A binder for this site on ferrous iron transport protein A from Eggerthellaceae has a mixed chemical problem to solve. Hydrophobic side chains from helices and strands lie beside charged residues and an exposed stretch of backbone, so covering the greasy surface also means accommodating polar groups.

Target sequence: MVLTTVQSGKDYIIHAVTGEGDTRLHLGSMGFVPGTKLSVVSRLGGNLIVSVKGSRVALDEKLAKCVMV

Starting nanobody (VHH): EVQLVESGGGLVKPGGSLRLSCAASGFTFSSYSMAWFRQAPGKEREFVSAINDLGRTYYADSVKGRFTISRDNAKNSLYLQMNSLRAEDTAVYYCAAAIILGGSQSIPEFFEYWGQGTLVTVSS

This is the structural model for those sequences.
């Protein structure tokens, strides 16, 4: 399922990361890779704040749609 | 463990200059978007400037052309060069850090870490 559709406050495991070029590599460098646990901490408009590897990361809607859990 | 410590604030006359510094520790500085926000007495905190992990810079319209943000990843430091200062620039200036992948750099709720602030007073 796409990260934008998950329940806030629940843990998920990343299954896949889609998208192209620099964006996918940048996501991967921040820990968005298959097997990594994350949770959605809050939503602000179309943006997500997620917890991953002990850090908070702000994602816009476009990038959040690239993360499959 | 994470610390952001601002310095360089003070009293300056209108038209003068100040350079703010923010020393960071406890996180991988080069991976973070860094920003300056300010809050004047009785007002809401407002965005001043940001610099992302790739070095792209952002400025509020009220400071464009007068303020320059920079970072030194080797020194874990963020800077704000403030020129042509005006009375309305008087505020406590805060250093802030976040990991932002896409979206606005100017939303305070995105910023995970905050400094305690340094006071800038612009007065005759």

All structures and binding changes described here were computational predictions, and none was checked by experiment. Residues are numbered sequentially along each chain, without an antibody scheme.

The starting nanobody met the target mainly through CDR3. Its Ile99 and Leu101 paired their backbones with the target's Ala58 to Asp60 segment, while its Phe110 lay against the strand surface. From CDR2, Asp53 hydrogen-bonded to target His26. Each variant was made from, and compared with, the incumbent, meaning the best design up to that point.

## Variant 1: F110H

F110H, in CDR3, was predicted to be harmful. The phenylalanine had rested on target Leu44, Asn47, Ile49 and Ala58, whereas the histidine variant could not be placed reliably. A smaller, more polar ring probably suited this largely hydrophobic patch less well.

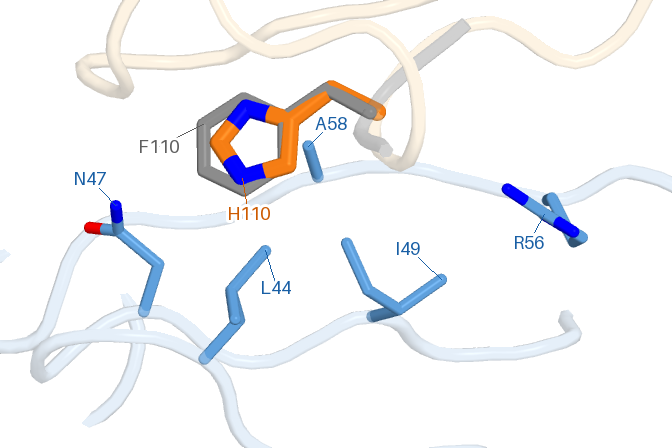
F110H beside target Leu44, Asn47, Ile49 and Ala58, with the old side chain gray, the new one orange and target residues blue. Dashes in these pictures mark polar contacts in a single prediction; some don't hold up in repeat predictions, and the text doesn't count them.

## Variant 2: D53Y/E109I

D53Y/E109I came out behind in the prediction. Binder Asp53 had hydrogen-bonded to target His26, while Glu109 in CDR3 had only grazed target Leu44 and Ile49. Both acids gave way to more hydrophobic residues, but without a dependable model of the complex, neither mutation could be singled out.

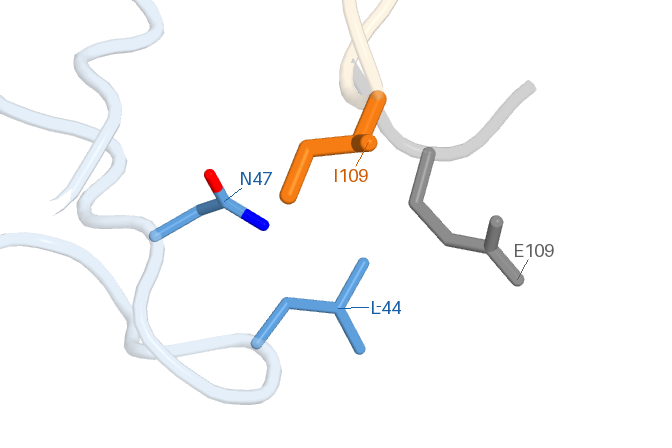
E109I, overlaid on the earlier pose, with target Leu44 and Asn47.

## Variant 3: I99E

The I99E variant underperformed in silico. Isoleucine had packed against target Met30 and Val57 while its backbone bonded to that of Ala58. No convincing pose emerged with glutamate, plausibly because a carboxylate is costly to strip of water against nonpolar side chains.

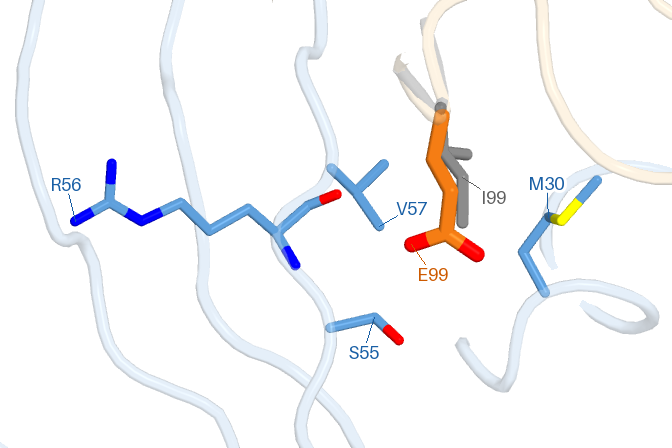
I99E, overlaid on the earlier pose, near target Met30 and Val57.

## Variant 4: L101R

L101R fell behind the incumbent in the prediction. Leucine had sat among target His26, Leu27, Met30, Phe32, Val57 and Leu59, where helix meets strand. Arginine's placement was uncertain, but its length and charge seemed poorly matched to such a hydrophobic pocket.

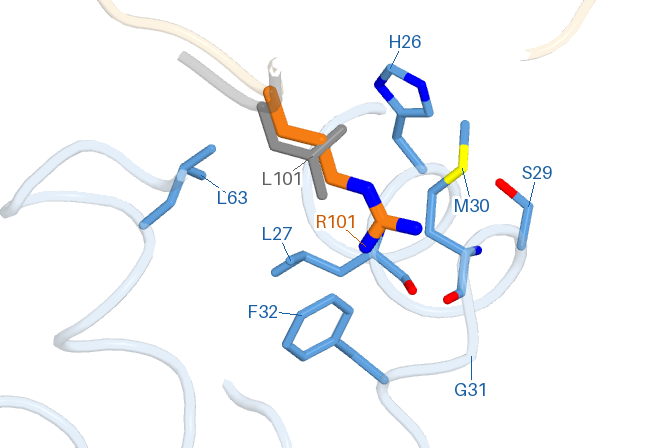
L101R, superimposed on the earlier pose, among target His26, Leu27, Met30 and Phe32.

## Variant 5: I100Y/L101N

Together, I100Y/L101N were predicted to be harmful. Binder Ile100 had leaned on target Ala58, and Leu101 had occupied the pocket; the variant had no trustworthy pose. Putting a polar amide in leucine's place was a likely cost, although the bulkier tyrosine may also have contributed.

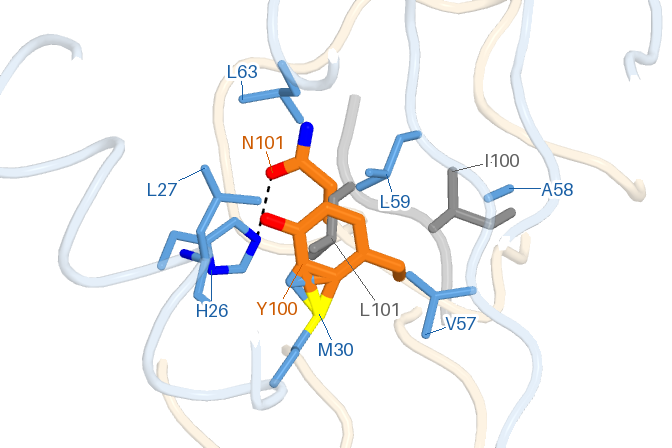
I100Y/L101N with target Leu27, Met30, Val57, Ala58 and Leu59.

## Variant 6: Y32L/I100L

Y32L/I100L underperformed in silico, leaving the starting design as the incumbent. Tyr32 in CDR1 had only brushed target Ser55, and binder Ile100 had contacted target Ala58. These modest contacts did not explain the loss, and the new arrangement was unresolved.

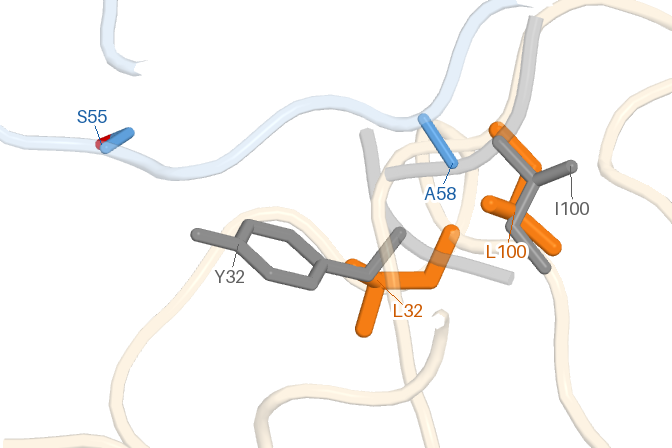
Y32L/I100L beside target Ser55 and Ala58.

## Variant 7: S31N/F110Y

S31N/F110Y came out ahead in the prediction and became the incumbent. In CDR1, Asn31 packed against target Met30, which serine had scarcely reached. Binder Tyr110 kept the ring's contacts with target Leu44, Ile49 and Ala58 and added a hydrogen bond to Asn47. Unlike histidine, tyrosine offers a polar group while preserving the six-membered ring, which may have suited this patch. Either mutation, or both, could have supplied the gain.

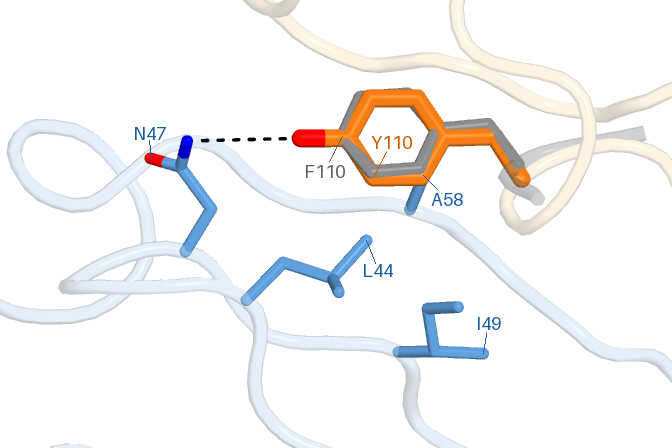
F110Y against target Leu44, Asn47, Ile49 and Ala58.

## Variant 8: I99L/E112D

I99L/E112D finished far behind the new incumbent in the prediction. Binder Ile99 had covered target Met30 and Val57, while Glu112 in CDR3 had lain against target Arg56 and hydrogen-bonded to its backbone. The variant gave no reliable pose. Both mutations preserved chemical class, which pointed to shape or reach as the problem.

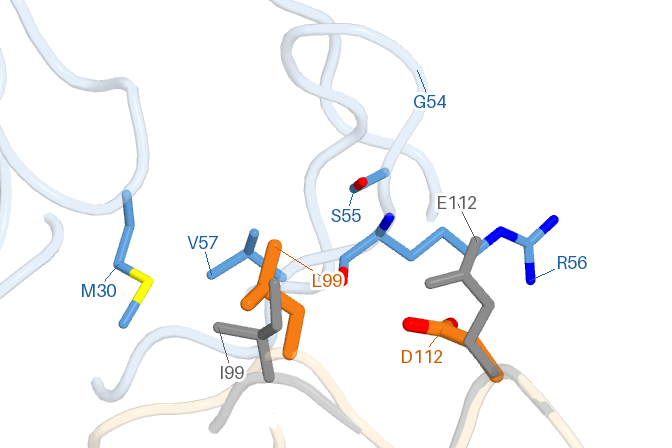
I99L/E112D, overlaid on the earlier pose, with target Met30, Arg56 and Val57.

## Variant 9: E112D

On its own, E112D was predicted to be harmful, though less so than the pair. Aspartate keeps the negative charge but is one methylene shorter, so it may have fallen short of the backbone of target Arg56. The model was too uncertain to confirm this.

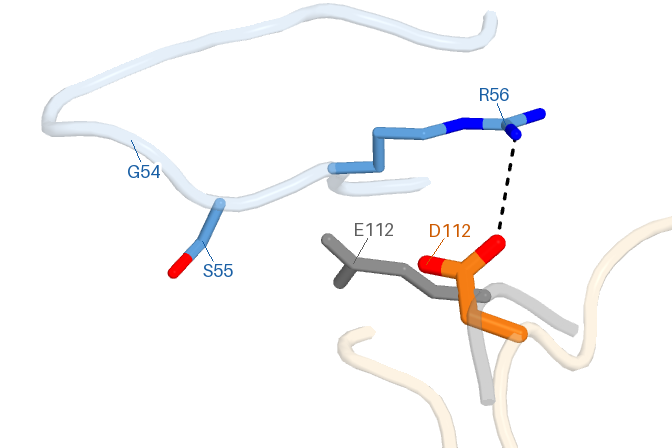
E112D near target Gly54, Ser55 and Arg56.

## Variant 10: G102Y

G102Y underperformed severely in silico. This CDR3 glycine had made only glancing contact with target Asp60 and Leu63, and the tyrosine variant could not be positioned with confidence. There may have been no room for a ring, or the loop may have needed glycine's backbone freedom.

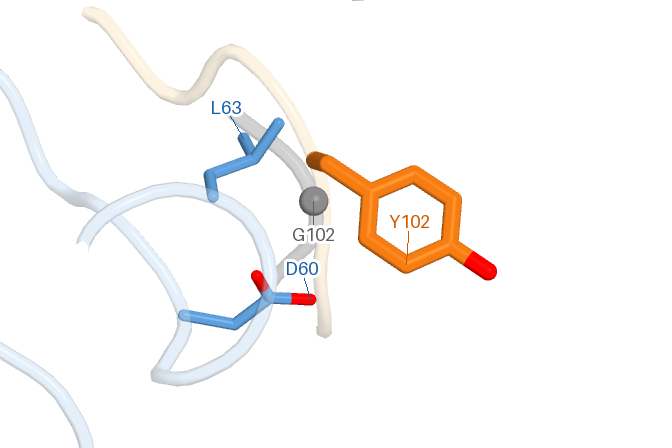
G102Y beside target Asp60 and Leu63.

## Variant 11: I99V/I100V

The prediction put I99V/I100V behind the incumbent. Each mutation removed a carbon from a packing side chain, one facing target Met30 and Val57 and the other Ala58. Looser packing was a reasonable inference, but no firm pose showed which position mattered.

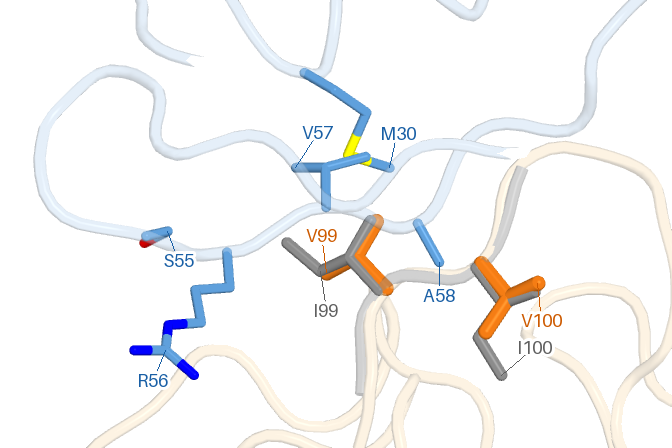
I99V/I100V with target Met30, Val57 and Ala58.

## Variant 12: G102L

G102L was predicted to be very harmful. Like tyrosine, leucine left no credible pose where glycine had skimmed target Asp60 and Leu63. Large losses with both aromatic and aliphatic replacements suggested a limit on space or backbone geometry, despite the position's sparse contacts.

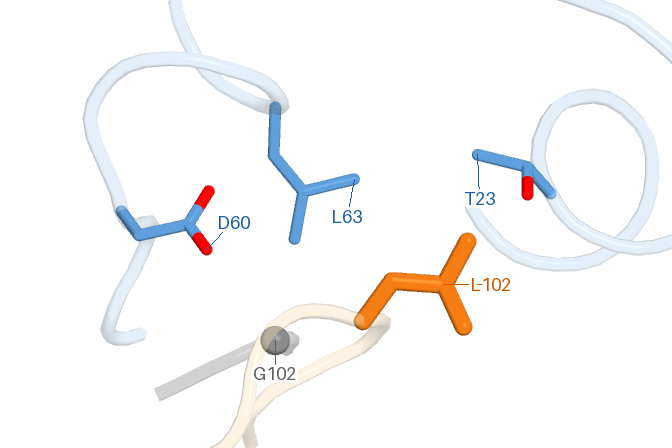
G102L near target Thr23, Asp60 and Leu63.

## Variant 13: I99L

I99L alone was predicted to be harmless, about level with the incumbent, and was not kept. Leucine reproduced the packing on target Met30 and Val57 and the backbone bond to Ala58. Since I99L/E112D had fared worse than E112D, this tolerance may have depended on binder Glu112 remaining in place.

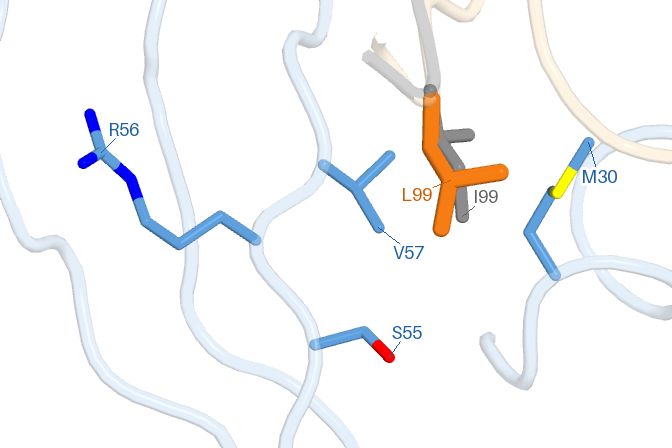
I99L against target Met30 and Val57.

## Variant 14: L101G/Y110F

L101G/Y110F came out far behind in the prediction. In the incumbent, Leu101 had contacted target His26, Met30, Val57 and Leu59, and Tyr110 had hydrogen-bonded to target Asn47. The variant's pose was unclear. Emptying the pocket was probably the larger cost, since the starting design had accommodated Phe110, but the mutations were not separated.

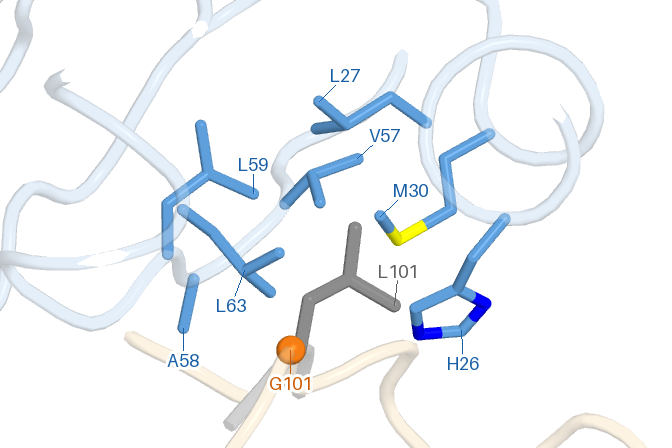
L101G among target His26, Met30, Val57 and Leu59.

## Variant 15: I107V

I107V made no appreciable difference in silico, and the incumbent stood. Both side chains at this CDR3 position lay at the limit of contact with target Leu44, so trimming a carbon presumably sacrificed little.

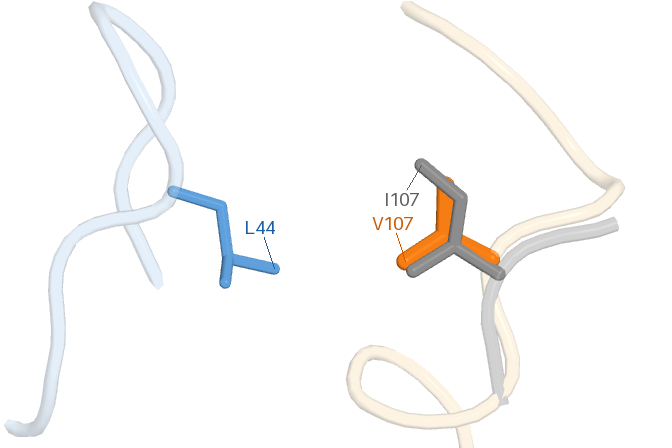
I107V beside target Leu44.

## Variant 16: G103S

G103S outperformed the incumbent by a wide margin in silico and replaced it. The backbone of binder Gly103 had bonded to target Asp60 in the starting design, but only a faint contact remained in the incumbent. With Ser103 that bond returned, and neighbouring Ser104 engaged Asp60 through both backbone and side chain.

Elsewhere, binder Glu109 settled against target Leu44, while binder Ile100 lost its packing on target Ala58 and Tyr110 its bond to target Asn47. Serine may therefore have acted by favoring a loop shape that directed hydrogen-bond donors toward the carboxylate.

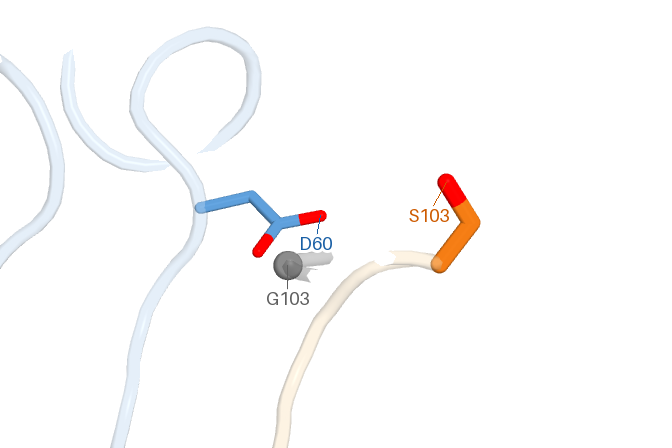
G103S beside target Asp60, with the old binder laid onto the new pose.

## Variant 17: D53H

D53H came out roughly even in the prediction and was not carried forward. The hydrogen bond from binder Asp53 to target His26 gave way to a marginal contact, suggesting that this bond contributed little.

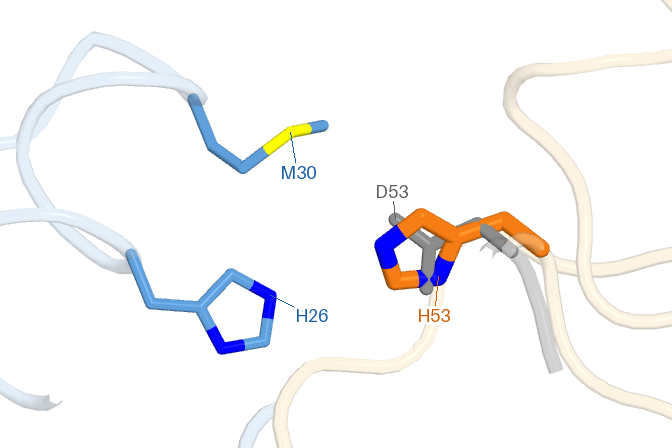
D53H near target His26 and Met30.

## Variant 18: F111Y

F111Y was predicted to be helpful and joined the incumbent. Either ring at this CDR3 position only just reached target Arg56, so local contacts did not explain the gain. Leu54 in CDR2 newly packed against target His26, perhaps reflecting a small shift in how the nanobody sat.

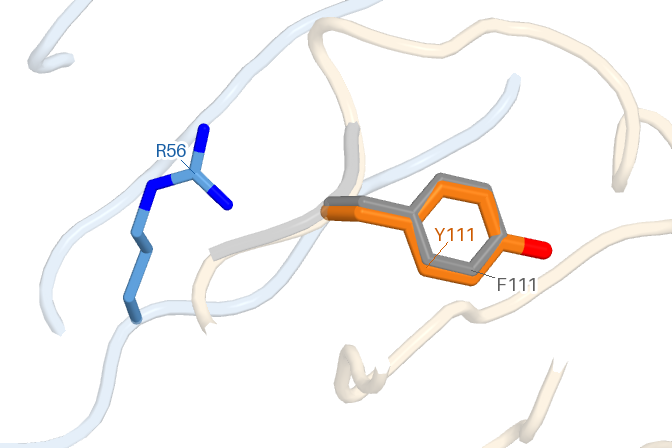
F111Y beside target Arg56.

## Variant 19: I99W/S103N

I99W/S103N underperformed heavily in silico and was set aside. Binder Trp99 kept the contacts with target Met30, Val57 and Ala58 and added one with Ser55, while Asn103 retained the backbone bond to target Asp60. The contacts thus gave no explanation. Either larger side chain might have strained the loop.

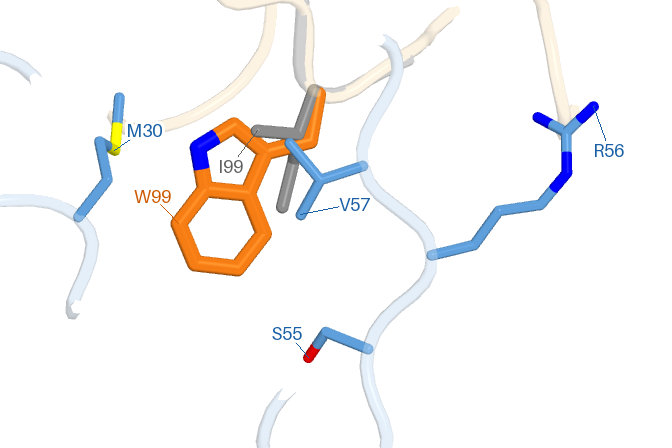
I99W with target Met30, Ser55, Arg56 and Val57.

## The resulting design

The best design carried S31N/G103S/F110Y/F111Y and came out far ahead of the start in the prediction. Its interface was modelled with moderate confidence.

Final sequence: EVQLVESGGGLVKPGGSLRLSCAASGFTFSNYSMAWFRQAPGKEREFVSAINDLGRTYYADSVKGRFTISRDNAKNSLYLQMNSLRAEDTAVYYCAAAIILGSSQSIPEYYEYWGQGTLVTVSS

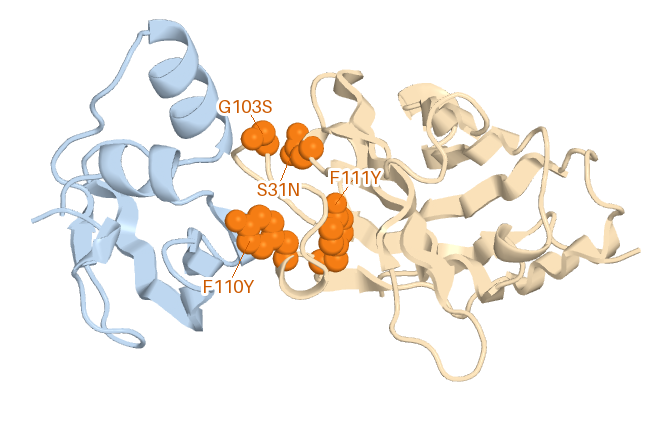
The final complex, with the target pale blue, the binder pale orange and side chains that differ from the start as orange spheres.

## What this target wants

The predictions favored a CDR3 that paired its backbone with target Ala58 and Asp60 while presenting medium-sized aliphatic side chains. That meant isoleucine or leucine at binder position 99, against target Met30 and Val57, and leucine at 101, in the pocket between helix and strand. Next along the loop they favored Gly102, then Ser103 and Ser104, which hydrogen-bonded to target Asp60.

At binder position 110, a six-membered aromatic ring was preferred. The final Tyr110 covered target Leu44, Asn47, Ile49 and Ala58, hydrogen-bonded to Asp60 and used its backbone to bond to Arg56. Tyrosine was favored at binder position 111 for unclear reasons, and glutamate over aspartate at 112, beside target Arg56. Binder Asn31 was never assessed alone, and positions 53 and 107 tolerated histidine and valine respectively.

The predictions argued against charge at binder positions 99 and 101, bulk at 102, histidine at 110 and a shorter acid at 112. Shrinking 99 or 101, or enlarging 99 to tryptophan, also looked unfavorable, although that evidence came only from combined mutations.